Interviewer: The starting design is a 66-residue minibinder: MRFPGDEGLSLRERVARRRAAWREEYARFRAELRRRRARGTETPAARLRAELEFSRRMLRSFASLF

Its target is a CMP/dCMP-type deaminase domain-containing protein from Pocilloporidae: MSTYAPTKEEKERFMSRAIELSAEGAFKGHGGPYGAVVVKNGKIVGEGYNRVLVDCDPSAHGEVVAIRNAGKNLGTFELTGCSLYTNFEPCPMCGATIWWSKLDRVYYAQPVKGSTVHHEENQAQVLNFVVTPIDKRSIPGDRLRVKQGRHLTSLKNI

How does the binder sit?

Designer: It lays two helices against the target. On the first, Arg19, Trp22 and Tyr26 gather around target Ala26 and Phe27. The second runs from target Glu12 past Ile19 and Pro33 to His118, where the binder's terminal Phe66 rests. All structures and binding outcomes here are predictions, with no experimental measurements behind them.

Interviewer: Does a binder mutant with Arg19Met and Trp22Ser retain less affinity than this starting baseline?

Designer: No, its predicted affinity is about the same. Met19 loses arginine's hydrogen bonds to the backbone of target Phe27 and Lys28 but still touches Phe27, while residue 22 trades target Ala26 for Phe27. Neither original side chain seems essential here. Only improvements carry forward, so the baseline stays.

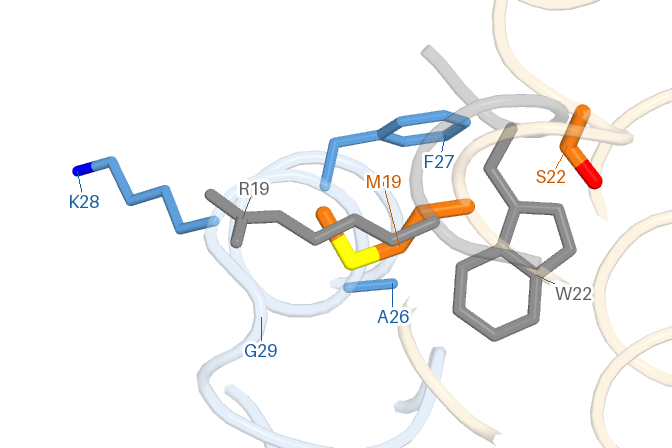
Arg19Met and Trp22Ser, with old side chains gray, new ones orange, and target Ala26, Phe27, Lys28 and Gly29 blue. Only one of the repeated predictions is pictured each time, with dashes for its possible hydrogen bonds; a bond that most other predictions lack is treated as absent in the text.

Interviewer: Is Phe62Trp predicted to be an improvement?

Designer: Yes, and it becomes the baseline. Phenylalanine lies against target Gly32, Pro33 and Tyr34; tryptophan keeps Pro33 and reaches Ala26. Its larger ring probably bridges the target's loop and helix better.

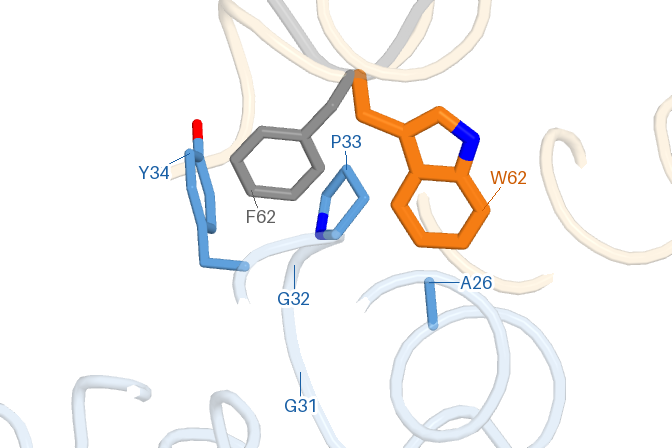
Phe62Trp with target Ala26, Gly32, Pro33 and Tyr34.

Interviewer: Should Arg19Phe with Ser64Tyr be considered a downgrade?

Designer: Yes, a large predicted downgrade. Phe19 keeps only target Gly29, losing Lys28 and the hydrogen bond to Phe27. Ser64 grazes target His118, whereas Tyr64 finds no lasting partner. A rigid ring may suit position 19 poorly, though either substitution could be responsible.

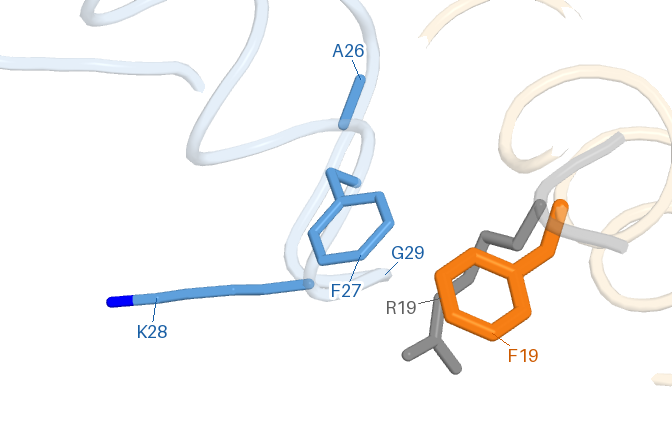
Arg19Phe with target Phe27, Lys28 and Gly29.

Interviewer: Does the Val15Leu, Glu51Thr mutant retain less affinity?

Designer: No, about the same is expected. Leu15 loosens the contact with target Leu53, and the shorter Thr51 keeps target Ile19 but loses the hydrogen bond to Ser16. Binder Arg47 now meets that serine, perhaps compensating.

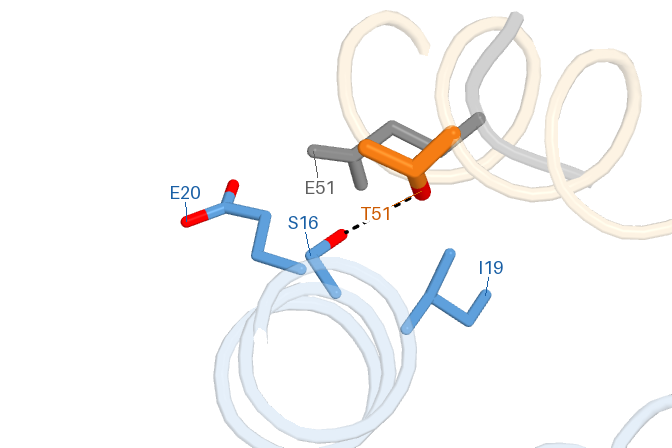
Glu51Thr with target Ser16, Ile19 and Glu20.

Interviewer: Do Arg23Val and Leu52Met improve on the baseline?

Designer: No, the prediction is roughly equal. Val23 touches target Phe27 as arginine does, and residue 52 exchanges one nonpolar partner, target Ile19, for another, Ala109.

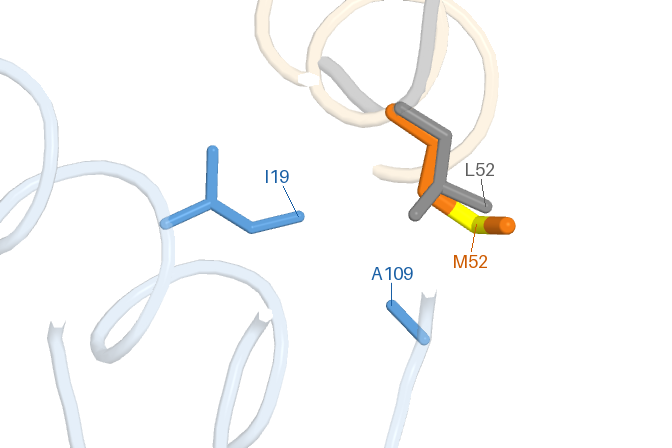
Leu52Met with target Ile19 and Ala109.

Interviewer: Is Leu48Phe with Phe66Leu a downgrade?

Designer: Yes, as modelled. Residue 48 keeps target Glu12 and Met15. In the current baseline, Phe66 nestles against target Gly31, Gly32, Val52 and Leu53, and leucine loses Val52. Poorer filling there is plausible, but Phe48 may contribute.

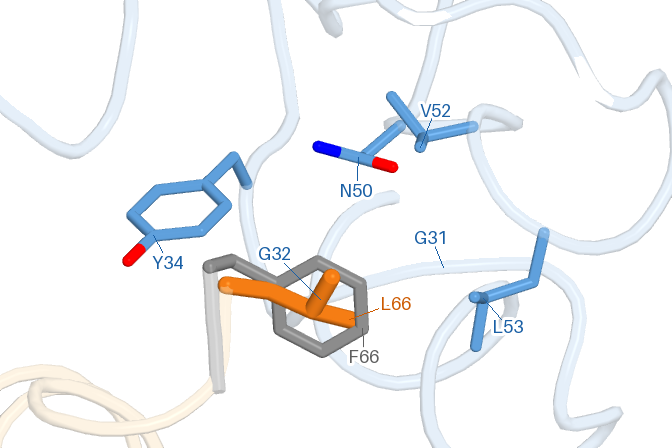
Phe66Leu with target Gly31, Gly32, Val52 and Leu53.

Interviewer: Do Arg56Tyr and Phe66Trp leave less affinity?

Designer: Yes, less is predicted. Tyr56 keeps arginine's contact with target Gln110, while Trp66 loses target Val52. The bigger ring may fit awkwardly, although its effect cannot be separated from removing the charge at 56.

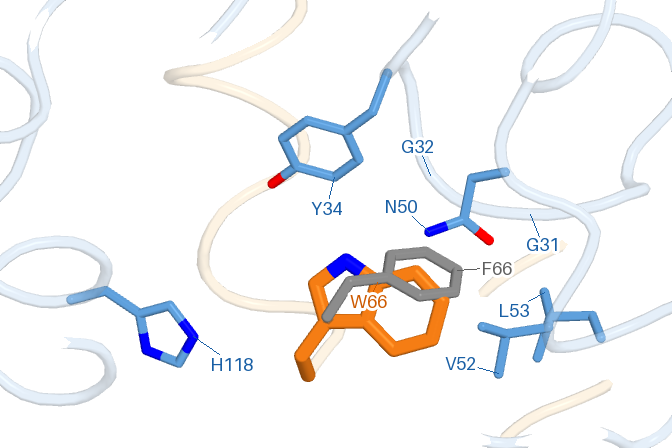
Phe66Trp with target Gly31, Gly32, Val52 and Leu53.

Interviewer: Is Arg19Glu an improvement?

Designer: No, a predicted step backward. Glutamate still touches target Phe27 but loses the backbone hydrogen bond, along with Lys28 and Gly29. Backbone carbonyls at the end of this target helix probably disfavor a negative charge.

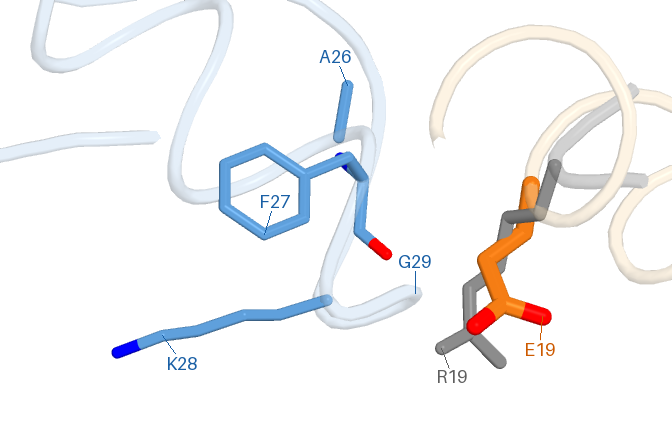
Arg19Glu with target Phe27, Lys28 and Gly29.

Interviewer: Should Arg56Met with Phe66Ile count as a downgrade?

Designer: Yes, the computed drop is large. Met56 keeps target Gln110 and adds Ser115, but Ile66 leaves phenylalanine's patch for target His118, and binder Trp62 loses target Ala26. The displaced terminus is a likely cause, though both substitutions could matter.

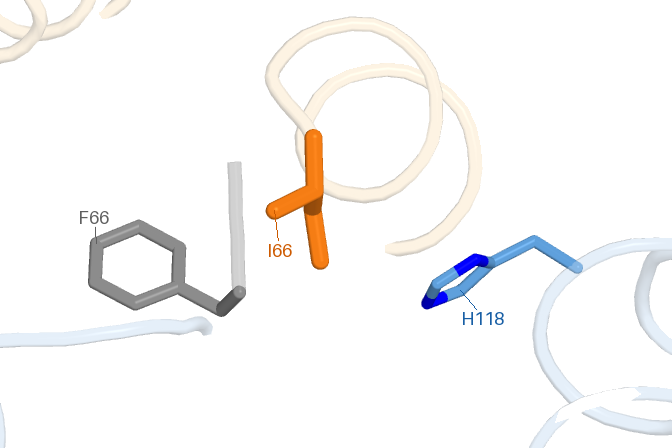
Phe66Ile with target His118, the old binder laid onto the new pose.

Interviewer: Does the Ala45Asn, Leu48Asn mutant hold less affinity?

Designer: No, predicted affinity is similar. Residue 45 loses its backbone hydrogen bond to target Glu12, and residue 48 lets go of target Glu12 and Met15. New contacts with target Glu20, including a salt bridge from binder Arg37, may offset this.

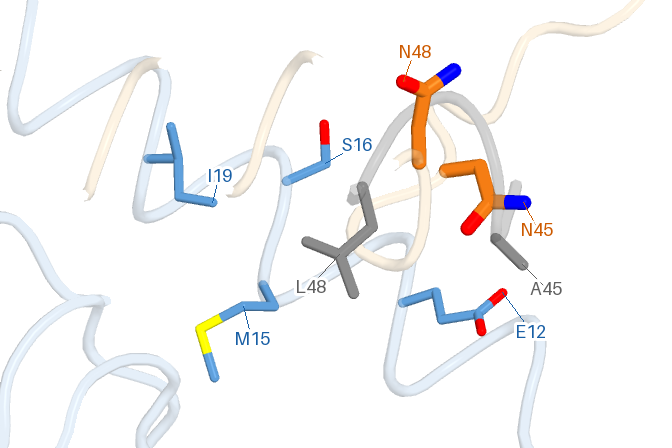
Leu48Asn and Ala45Asn with target Glu12 and Met15.

Interviewer: Does Arg12Met improve matters?

Designer: No, it is modelled as roughly equal. Nonpolar contact with target Leu53 replaces a hydrogen bond to that residue's backbone, apparently an even trade.

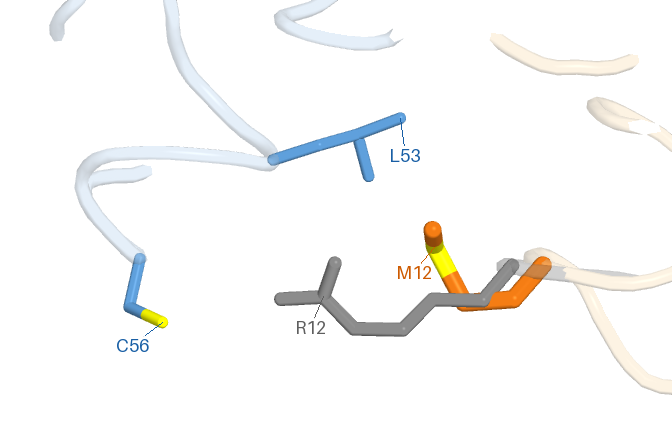
Arg12Met with target Leu53 and Cys56.

Interviewer: Is Phe66Val a downgrade?

Designer: Yes, a severe one in the predictions. Valine abandons target Gly31, Gly32, Val52 and Leu53 for His118, and binder Trp62 loses target Ala26. This substitution stands alone, so position 66 is responsible. A small, branched side chain presumably cannot anchor the terminus as a flat ring does.

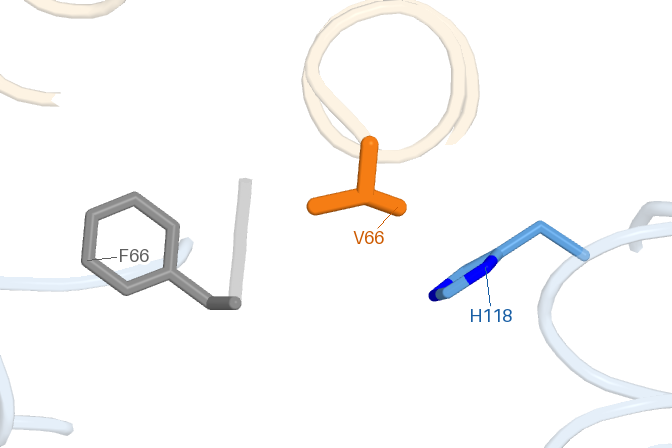
Phe66Val with target His118, the old binder laid onto the new pose.

Interviewer: Does Arg19Gln retain less affinity?

Designer: No, about the same is predicted. Glutamine gives up arginine's packing but hydrogen-bonds to the backbone of target Phe27 and Lys28. Together with methionine, this suggests that a flexible neutral side chain suffices.

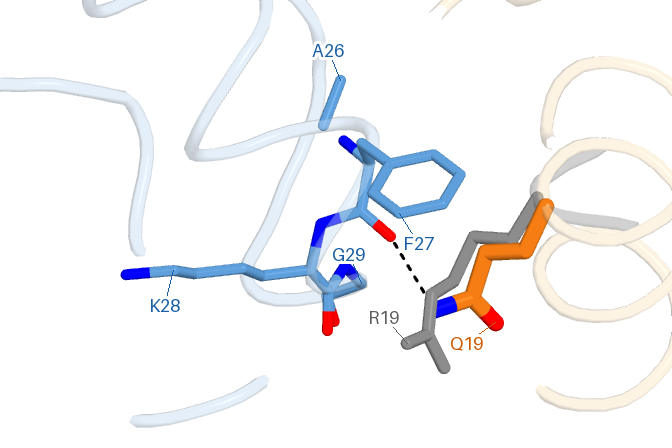
Arg19Gln with target Phe27, Lys28 and Gly29.

Interviewer: Is Arg12Gln with Leu52Ala an improvement?

Designer: No, the computed result is roughly equal. Gln12 loses the hydrogen bond to target Leu53, and Ala52 only brushes target Ile19, where leucine sits firmly. Both interactions appear dispensable.

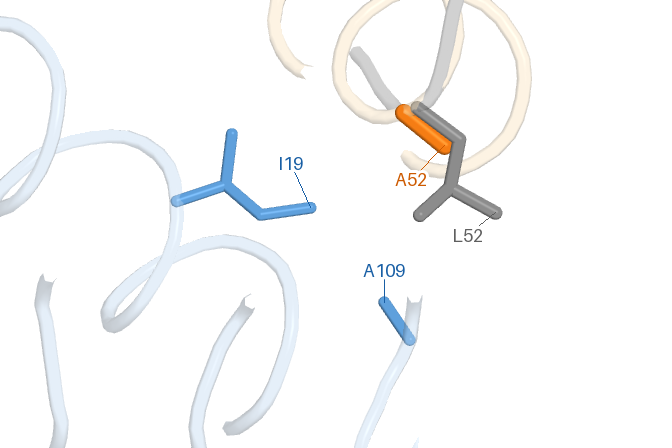
Leu52Ala with target Ile19 and Ala109.

Interviewer: Do Val15Asn and Ala45Arg amount to a downgrade?

Designer: No, essentially a lateral move in the predictions. Asn15 retains little of valine's contact with target Leu53. Arg45 brings a positive charge near target Lys8 but keeps the hydrogen bond to Glu12, probably because that bond uses the binder's backbone.

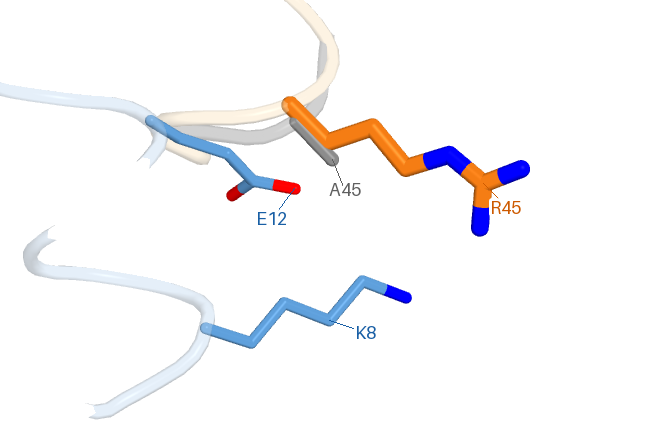
Ala45Arg with target Lys8 and Glu12.

Interviewer: Does the Leu52Ile, Met58Leu mutant retain less affinity?

Designer: No, it is predicted to hold more, and both substitutions join the baseline. Residue 52 moves from target Ile19 to Ala109, while residue 58 keeps target Pro33 and trades Ala23 for Phe27. These nonpolar shapes may fit more snugly, but neither earns the credit alone.

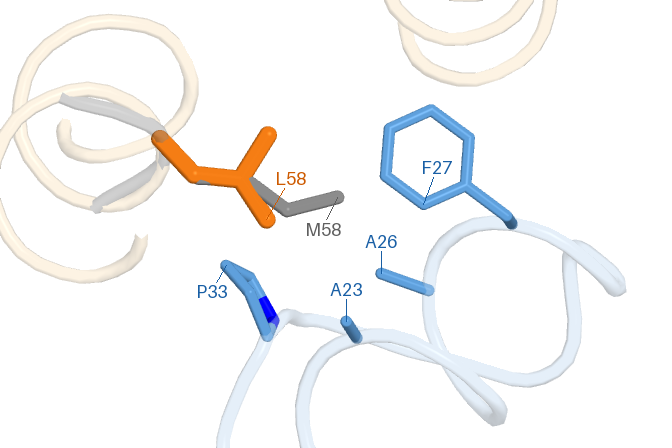
Met58Leu with target Ala23, Phe27 and Pro33.

Interviewer: Is Glu51Gln with Ser55Asn an improvement?

Designer: Yes, a predicted improvement, and both carry forward. Gln51 keeps the hydrogen bond to target Ser16 and adds one to its backbone. Asn55 keeps serine's bond to target Asn87, bonds to Ser22 and touches Ile19. Amides both donate and accept hydrogen bonds, which may explain the pair's benefit.

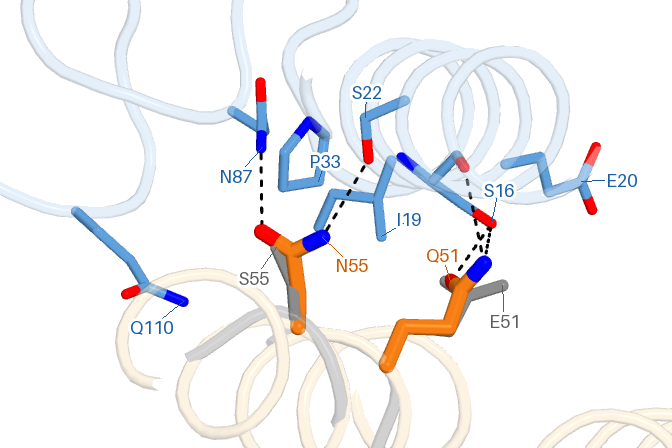
Glu51Gln and Ser55Asn with target Ser16, Ile19, Ser22 and Asn87.

Interviewer: Should Tyr26Leu with Arg60Leu be considered a downgrade?

Designer: Yes, weaker binding is expected. Leu26 keeps target Phe27 but loses Ala23. Leu60 still touches target Thr116 but cannot make arginine's hydrogen bond to the Ser115 backbone. Either loss could explain it.

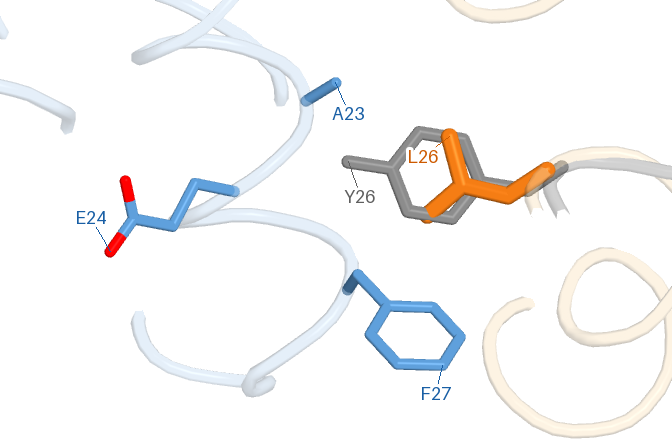
Tyr26Leu with target Ala23, Glu24 and Phe27.

Interviewer: Do Leu48Arg and Ile52Ser leave less affinity?

Designer: Yes, far less is predicted. Arg48 forms a salt bridge with target Glu12 but loses Met15 and approaches the positive Lys8. Ser52 loses target Ala109. Since earlier mutants tolerate Asn48 or Ala52, the trouble may be charge repulsion or making both positions polar together.

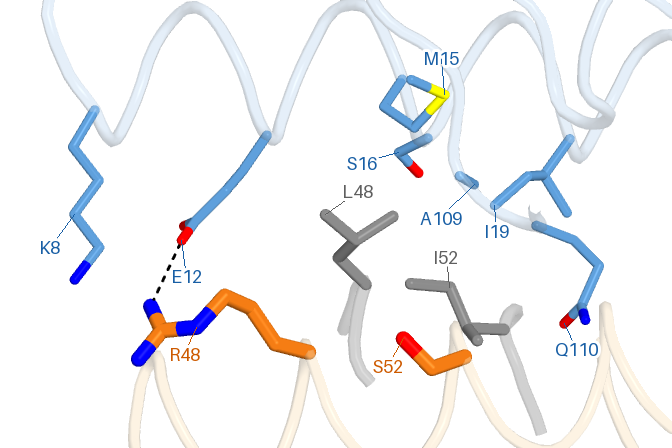
Leu48Arg and Ile52Ser with target Lys8, Glu12, Met15 and Ala109.

Interviewer: Which design is best overall?

Designer: The one combining Phe62Trp, Leu52Ile, Met58Leu, Glu51Gln and Ser55Asn. It is predicted to be far better than the start, with a confidently modelled interface: MRFPGDEGLSLRERVARRRAAWREEYARFRAELRRRRARGTETPAARLRAQIEFNRRLLRSWASLF

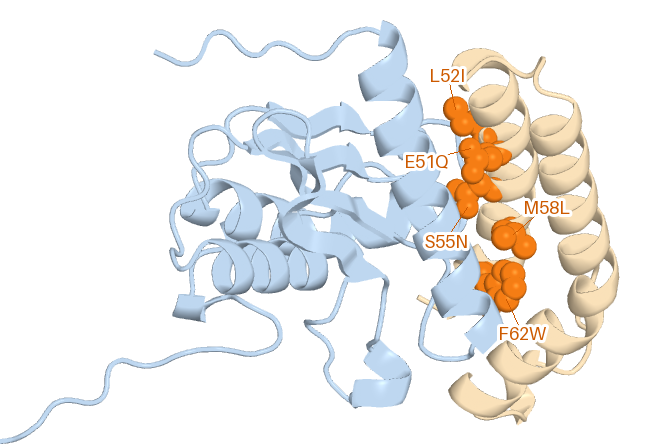
The final complex, with the target pale blue, the binder pale orange and substituted side chains as orange spheres.

Interviewer: What does this target want from a binder?

Designer: The predictions most clearly favor two aromatics: Trp62 across target Ala26, Phe27 and Pro33, and Phe66 against target Gly31, Gly32, Val52 and Leu53. They also favor two pairs: nonpolar Ile52 and Leu58, and the amides Gln51 and Asn55, which bond to target Ser16, Ser22 and Asn87. Binder Tyr26 and Arg60 are worth keeping together, while positions 12, 15, 23 and 45 appear more forgiving.

Binder position 19 seems to want a flexible side chain, positive or neutral. The predictions argue against glutamate there and against valine at 66. With less certainty, because the substitutions come paired, they also disfavor phenylalanine at 19, leucine, isoleucine or tryptophan at 66, and arginine at 48 alongside serine at 52.